# Designing a nanobody against ribosomal protein bS20

The target is bS20, a protein of the small subunit of the bacterial ribosome.

Target sequence: MANHRSAEKRHRQNLKRRARNRSARAEIRTTIKATLQSIKEGNGEKAAEKAQQATRLLDKGVSHGLVHRNAARRRISRLHRRLAQQAKE

The site is helical, with Gly44, Glu45, Ala48, Ala51 and Gln52 in one stretch and Ser77, His80, Arg81, Leu83, Ala84 and Ala87 in another. The binder is a nanobody that meets it through the loops CDR1, CDR2 and CDR3.

Starting nanobody: QVQLQESGGGLEQPGGSLRLSCATSGVKLYLFAIGWYRQAPGKQRELVATFESFNTIKYADFVEGRFTISRDNAKNTVYLQMNGLRPEDTAVYYCHARRLFPIPGEPDDYWGQGTQVTVSS

The predicted pose of the binder on its target:
């Protein structure tokens, strides 16, 4: 019985952490989507700006254990290639 | 296929002015950090001024407000306006471009051949 409050506190903190992590992952997805949309629109400067933001968020996500390192590297590499290809069009 | 070609160097008097140009090809300026380095005889190559990102410019401390970096996106050209020239500014000036978004298998850095700036006493 003495540990009931400690267990409740840990549960609340876990819920807060999970919500924060979901929000962080959602921001990554949204920024990647915005980058890809800017590429589709032919707006290279906006796309480059968003791509830089997406790269920073992915690197932060790896640092925080939200994204696997290899998955982040693949996503970043694909984004950079798409951006370079758009610049040639 | 990225190529950088400097021009505008020459001989000038102390207090004089020069404008250097870096014509770029095979590059969109928003994909690169682009700027100027210099190398005097017997010294290491050193930063003068660069666009570190789209809206961020960095100047070396020795510039002391005398030089201004700028760019013309329509001409794919980066400039260095050099005012208040001093004999210690004598060096080969190099245009430098670094990819902001690295691509595996491609170089990250590109250098021009350099243009000589000489400031007499």
């Amino acid at each position: 019985m003495a540990n009931h409050r400690s267990a409740e506190k840990r549960h609340r903190q876990n819920l807060k952490r999970r919500a924060r992590n979901r929000s962080a992952r959602a921001e990554i997805r949204t920024t990647i989507k915005a980058t890809l949309q800017s590429i589709k629109e032919g707006n290279g400067e906006k796309a480059a700006e968003k791509a830089q933001q997406a790269t920073r968020l992915l690197d932060k996500g790896v640092s925080h254990g939200l994204v696997h390192r290899n998955a982040a590297r693949r996503r970043i590499s694909r984004l950079h290639r798409r951006l370079a290809q758009q610049a040639k069009e | 296929q990225v190529q950088l070609q400097e021009s505008g160097g020459g001989l000038e008097q102390p207090g004089g002015s020069l404008r250097l140009s870096c014509a770029t090809s095979g590059v969109k300026l928003y994909l690169f950090a682009i700027g100027w380095y210099r190398q005097a005889p017997g010294k290491q190559r050193e930063l003068v001024a660069t666009f570190e990102s789209f809206n961020t410019i960095k100047y070396a401390d020795f510039v002391e407000g005398r030089f201004t970096i700028s760019r013309d996106n329509a001409k794919n050209t980066v400039y260095l306006q050099m005012n208040g020239l001093r004999p210690e500014d004598t060096a080969v000036y190099y245009c430098h471009a670094r990819r902001l978004f690295p691509i595996p298998g491609e170089p990250d850095d590109y250098w021009g051949q350099g243009t000589q700036v000489t400031v007499s006493s």

Numbering runs sequentially along each chain, without an antibody scheme. All structures and binding effects here are computed, not measured. Every substitution is in the nanobody, and each mutant is built on and compared with the template, the best design so far.

## CDR3 and the neighbouring loops

Problem: What does p.Pro104Asp do in CDR3?

Solution: Predicted affinity is higher, and this mutant becomes the template. Pro104 only grazes target Ser77 and Arg81, while Asp104 makes no lasting contact, so the contacts do not explain the gain. Removing proline's ring may let the loop settle more comfortably.

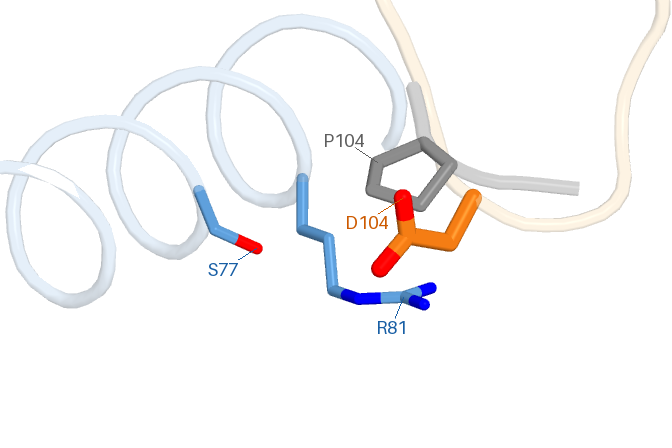
p.Pro104Asp beside Ser77 and Arg81, with the old side chain gray, the new one orange and target residues blue. Each close-up shows one of several predicted models, with close polar atoms joined by dashes; a bond that most other predictions lack is treated as absent in the text.

Problem: How does p.Leu100His, also in CDR3, fare?

Solution: It is a poorer predicted binder and is dropped. Leu100 brushes target Gln52, and the more polar histidine loses even that light contact.

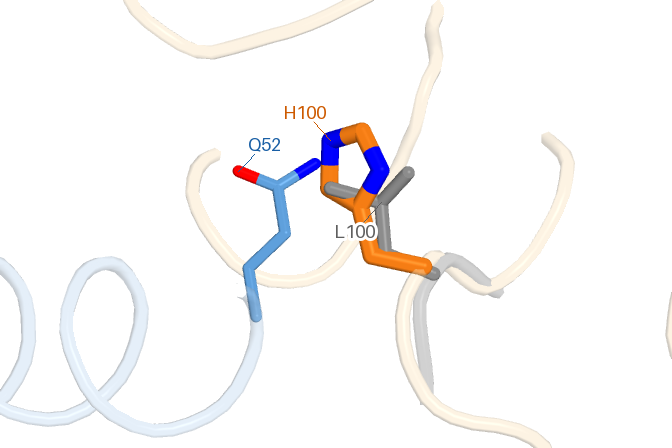
p.Leu100His beside target Gln52.

Problem: What follows from p.Ser53Arg + p.Leu100Ile + p.Phe101Leu, spanning CDR2 and CDR3?

Solution: Predicted affinity is much lower. Phe101 lies against target Ala48, Ala51, Gln52, His80 and Leu83, and the smaller leucine no longer reaches Leu83. Arg53 loses serine's faint contact with target Gln52, although Ile100 now rests on that residue. Binder Ile103 gains packing on target His80 and Arg81, and Asp104 a salt bridge to target Arg73, without rescuing the mutant. Losing the ring is a plausible cause, but is not isolated here.

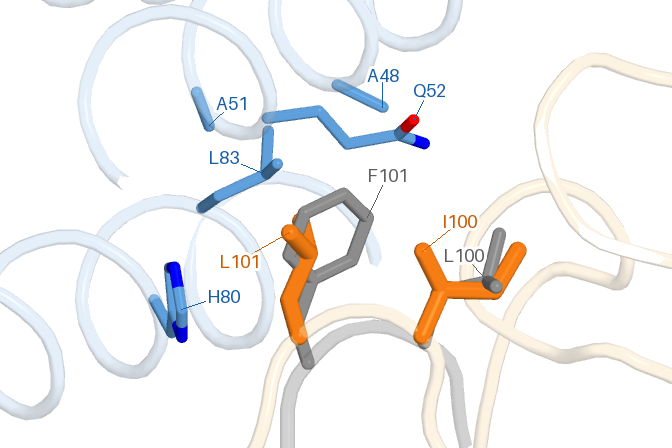
p.Phe101Leu + p.Leu100Ile with target Ala48, Ala51, Gln52, His80 and Leu83.

Problem: What is the effect of p.Tyr30Arg + p.Leu100Ile + p.Ile103Thr, in CDR1 and CDR3?

Solution: The model finds this mutant far less likely to bind and cannot place it reliably. In the template, Tyr30 covers target Gly44 and Glu45 and hydrogen-bonds to Gln86, while Leu100 and Ile103 touch the target only lightly. Flexible arginine may be a poor stand-in for a flat ring, though any of the substitutions could contribute.

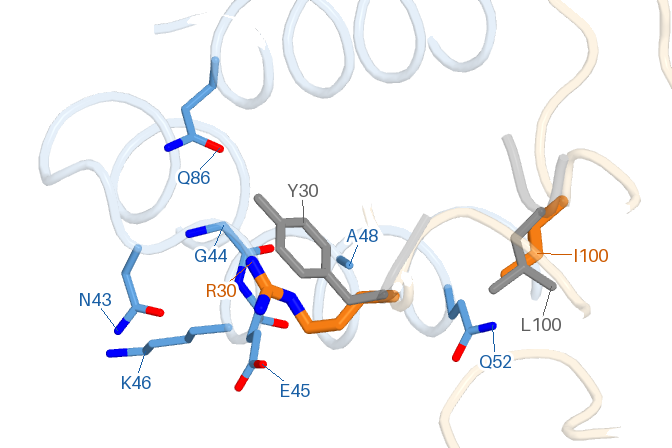
p.Tyr30Arg + p.Leu100Ile laid onto the template's pose, near target Gly44, Glu45, Gln52 and Gln86.

Problem: How does CDR3 respond to p.Phe101Met + p.Pro102Leu + p.Asp104Gln?

Solution: The combination is expected to reduce affinity sharply, and no dependable pose emerges. It removes the Phe101 ring along with the rigidity of Pro102, whose backbone hydrogen-bonds to target His80. Either loss may matter more than replacing Asp104, which has no stable contact.

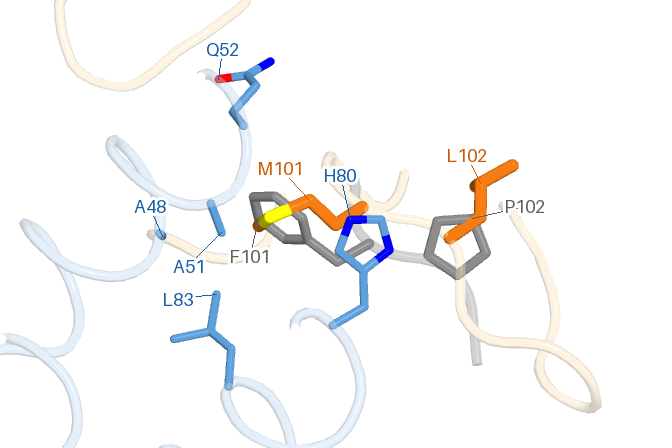
p.Phe101Met + p.Pro102Leu with target Ala48, Ala51, Gln52, His80 and Leu83.

Problem: What happens with p.Leu100Tyr + p.Phe101Tyr?

Solution: The pair is predicted to be very harmful. Tyr100 skims target Gln52 as leucine does. Tyr101, however, keeps only His80 of phenylalanine's target partners and moves onto Ile76 and Ser77, perhaps because its hydroxyl fits the original, largely nonpolar patch badly. Binder Pro102 loses its hydrogen bond, and a new salt bridge from binder Glu106 to target Lys88 does not compensate.

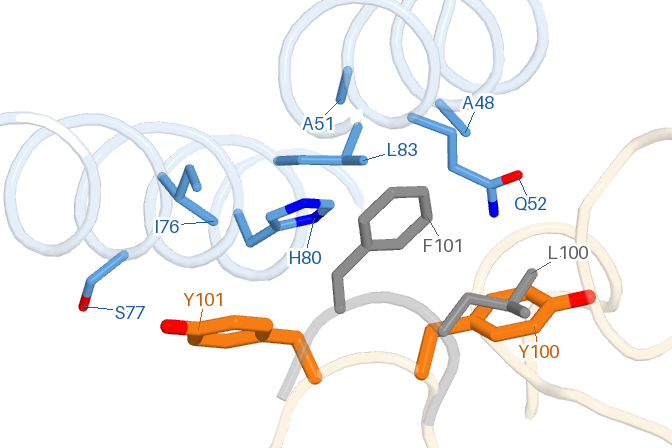
p.Phe101Tyr + p.Leu100Tyr with target Ala48, Ala51, Gln52, Ile76, Ser77, His80 and Leu83.

## Around target Gly44, Glu45 and His80

Problem: What does p.Tyr30Ser do in CDR1?

Solution: Predicted affinity is far lower. Serine still meets target Glu45 and hydrogen-bonds to the Gly44 backbone, but gives up the packing on Gly44 and the bond to Gln86. Glycine leaves a helix surface exposed, and a broad ring probably covers it better.

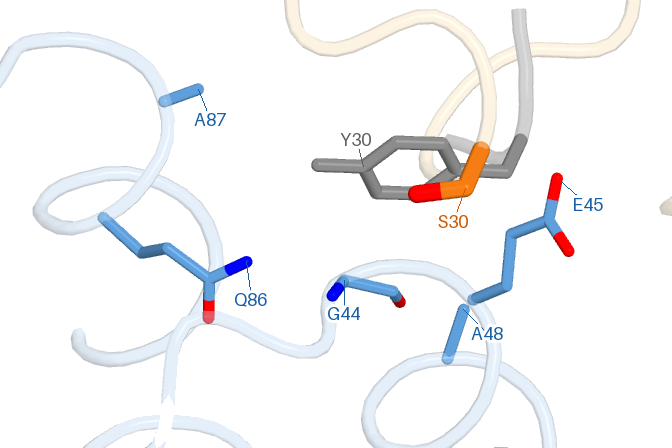
p.Tyr30Ser with target Gly44, Glu45 and Gln86.

Problem: How does p.Asn55Lys + p.Asp104Gln, in CDR2 and CDR3, compare?

Solution: Predicted affinity is about the same, and the template stays. Lys55 turns a marginal contact with target Glu49 into a salt bridge, while position 104 remains without a firm partner. Exposed charge pairs often add little, because water already satisfies both charges.

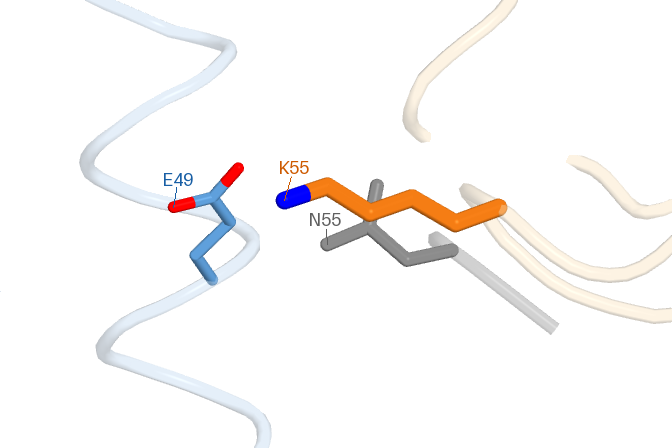
p.Asn55Lys beside target Glu49.

Problem: What comes of p.Ser53Gly + p.Phe54Asn + p.Ile103Tyr, in the same loops?

Solution: The set is expected to enhance affinity, and all of it enters the template. Ile103 only brushes target His80 and Ala84, whereas Tyr103 lies across Ser77, His80, Arg81 and Ala84. Binder Asp104 gains a salt bridge to target Arg73 and a backbone hydrogen bond to Ser77. Meanwhile CDR2 lets go: Gly53 leaves target Gln52, and Asn54 merely grazes target Glu45, where phenylalanine packs on Glu45 and Glu49. The tyrosine's wider coverage is the likeliest benefit, though it is not tested alone.

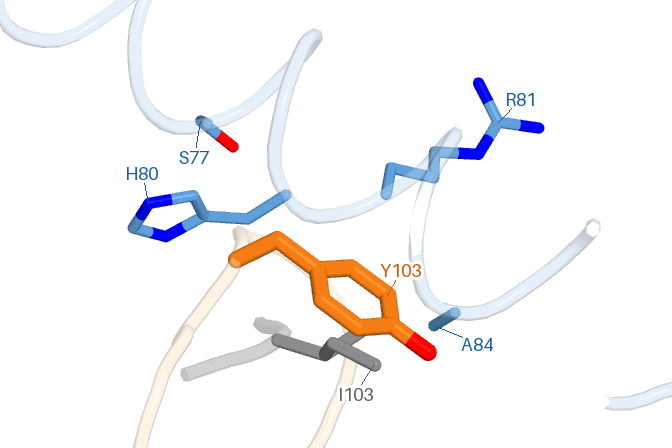
p.Ile103Tyr with target Ser77, His80, Arg81 and Ala84.

Problem: What results from p.Leu31Phe in CDR1?

Solution: This is a much poorer predicted binder. Phenylalanine keeps leucine's contact with target Leu83 and adds Gly44, Ala48 and Ala87, and binder Glu106 pairs with target Lys88. But binder Tyr103 comes off target Ser77, and Asp104 loses its bonds to target Arg73 and Ser77. The bulkier ring seems to gain local packing by displacing CDR3.

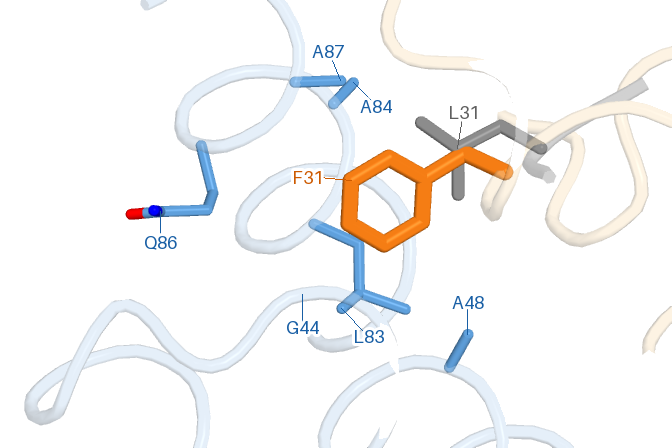
p.Leu31Phe with target Gly44, Ala48, Leu83 and Ala87.

## Around target Ala48 and Leu83

Problem: What does p.Phe101Ser do on its own?

Solution: By the model, the mutant is far less likely to bind, and its position is uncertain. A small polar side chain cannot span target Ala48, Ala51, Gln52, His80 and Leu83. This isolated substitution suggests that the ring anchors the interface.

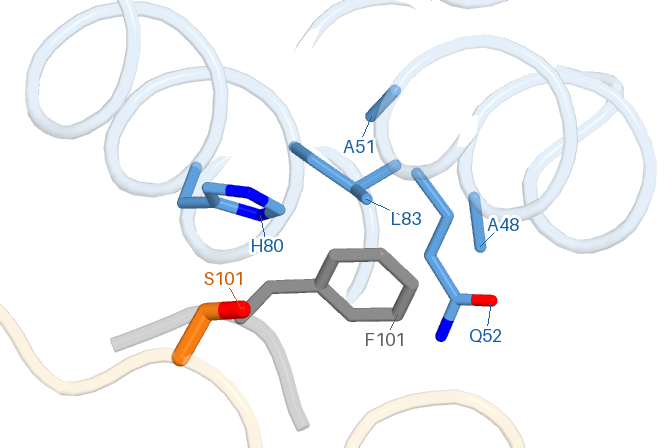
p.Phe101Ser with target Ala48, Ala51, Gln52, His80 and Leu83.

Problem: How does p.Tyr30Val fare in CDR1?

Solution: Predicted affinity is lower. Valine retains target Glu45 but, like serine, fails to pack on Gly44. Both results suggest that this position benefits from the ring's breadth.

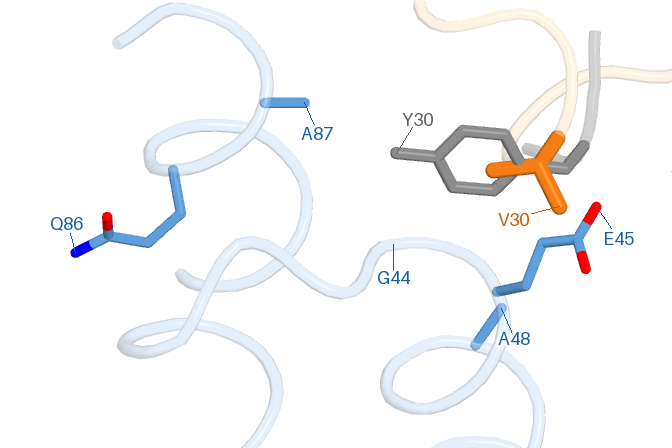
p.Tyr30Val with target Gly44 and Glu45.

Problem: What is the effect of p.Leu31Tyr + p.Asn54Asp, in CDR1 and CDR2?

Solution: These substitutions are predicted to be strongly harmful, and the nanobody shifts on the target. Tyr31 extends beyond target Leu83 to Gly44, Ala48 and Ala87 and hydrogen-bonds to Gln86, while Asp54 grazes target Gln52 instead of Glu45. As with Phe31, binder Glu106 gains target Lys88, but Tyr103 and Asp104 lose their hold on target Ser77, and the Arg73 salt bridge breaks. The repeated pattern points to excess bulk at position 31.

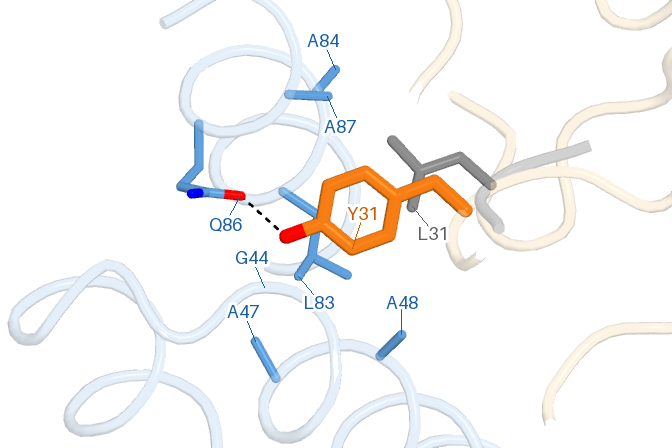
p.Leu31Tyr with target Gly44, Ala48, Leu83, Gln86 and Ala87.

## The CDR1 and CDR3 faces

Problem: What does p.Leu29Phe + p.Asp108Glu do in these loops?

Solution: It gives a better predicted binder, and both substitutions join the template. Leu29 has no lasting contact, but Phe29 rests on target Glu45, whose side-chain carbons can support a ring. Position 108 stays clear of the target with either acid. The added packing probably accounts for the gain, although the substitutions are not separated.

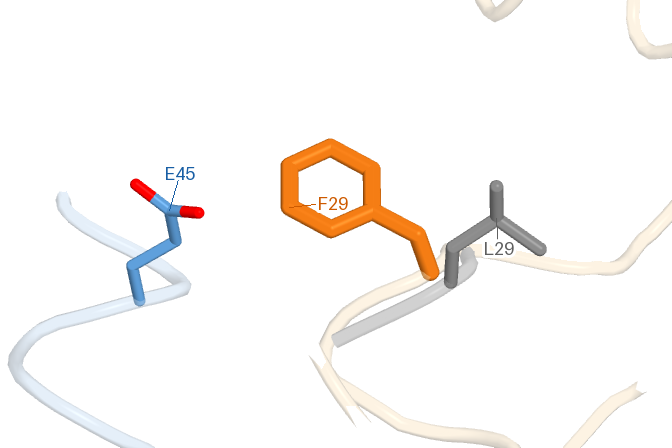
p.Leu29Phe beside target Glu45.

Problem: What follows from p.Phe32Tyr + p.Asn54Tyr + p.Tyr103Thr, across all the loops?

Solution: Predicted affinity is much lower. Thr103 keeps target His80 and Arg81 but loses Ser77 and Ala84, and the backbone hydrogen bonds linking binder Asp104 to target Ser77 and Arg81 disappear. Tyr54 packs on and hydrogen-bonds to target Glu45, and binder Lys28 bonds to the target Ala87 backbone, yet these fall short. Position 32 has no steady contact either way, leaving the smaller residue at 103 as the main suspect.

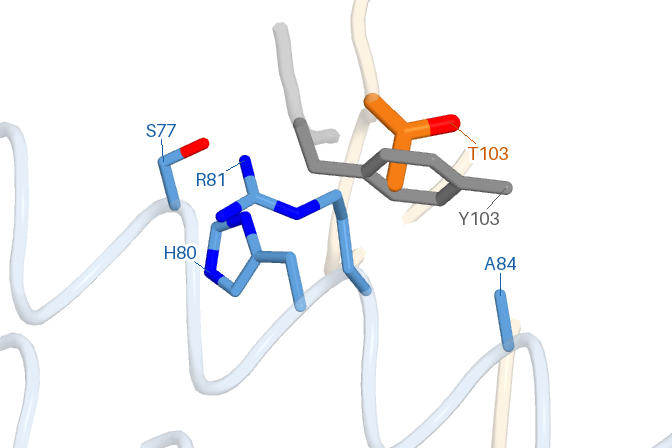
p.Tyr103Thr with target Ser77, His80, Arg81 and Ala84.

Problem: How does p.Phe29Thr + p.Phe101Ala compare?

Solution: It is expected to reduce affinity greatly, and the model offers no trustworthy pose. The mutant loses both the ring on target Glu45 and the ring spanning target Ala48 and Leu83. Given the result with Ser101, alanine there may be enough to explain this.

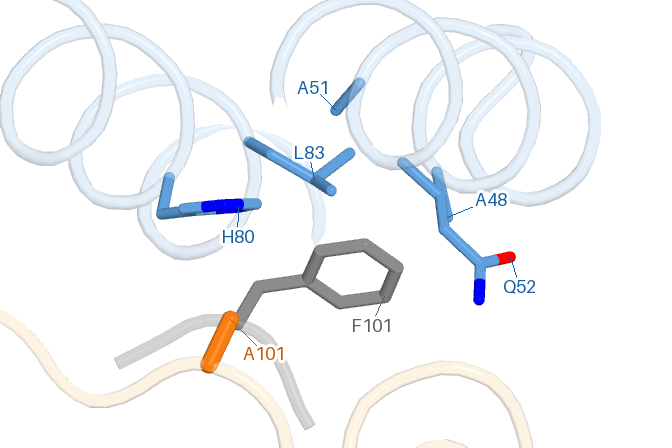
p.Phe101Ala with target Ala48, Ala51, Gln52, His80 and Leu83.

Problem: What happens with p.Pro102Phe + p.Tyr103Val?

Solution: The model rates this mutant far less likely to bind, and the pose moves. Phe102 only skims target His80, losing proline's backbone hydrogen bond, and Val103 keeps just a trace of contact with target Ala84. Binder Asp104 again loses its backbone bonds to target Ser77 and Arg81. Proline's stiffness and tyrosine's reach may both hold this loop in place.

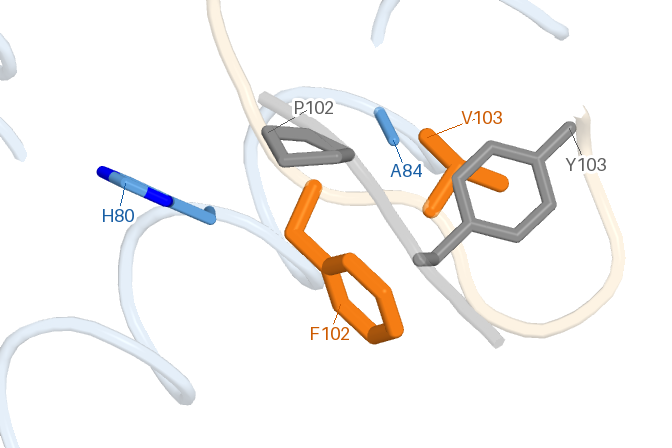
p.Pro102Phe + p.Tyr103Val near target His80 and Ala84, with the template laid onto the new pose.

## The whole interface

The best design carries p.Leu29Phe + p.Ser53Gly + p.Phe54Asn + p.Ile103Tyr + p.Pro104Asp + p.Asp108Glu. It is a far better predicted binder than the starting nanobody, with a confidently modelled interface.

Final nanobody: QVQLQESGGGLEQPGGSLRLSCATSGVKFYLFAIGWYRQAPGKQRELVATFEGNNTIKYADFVEGRFTISRDNAKNTVYLQMNGLRPEDTAVYYCHARRLFPYDGEPEDYWGQGTQVTVSS

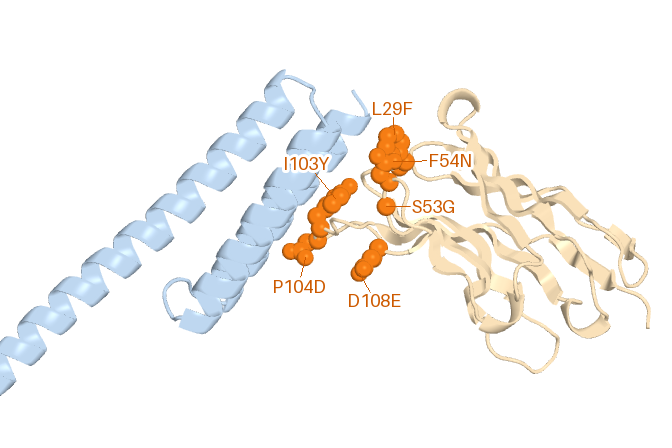
The final complex, with the target pale blue, the binder pale orange and side chains that differ from the start as orange spheres.

The predictions favor an interface carried by CDR3 and CDR1. In CDR3, they favor phenylalanine at 101, spanning target Ala48, Ala51, Gln52, His80 and Leu83; proline at 102, bonded through its backbone to target His80; and tyrosine at 103, covering target Ser77, His80, Arg81 and Ala84. Aspartate is preferred to proline at 104, where the final contacts are backbone hydrogen bonds to target Ser77 and Arg81.

In CDR1, they favor rings at 29 and 30 over target Glu45 and Gly44, and the more compact leucine at 31 against target Leu83. Binder Lys28 rests on target Ala87 and is never varied.

The predictions argue against replacing Phe101, shrinking positions 30 or 103, and putting a ring at 31 or histidine at 100. Extra salt bridges or CDR2 contacts are not predicted to make up for disturbed CDR3 packing.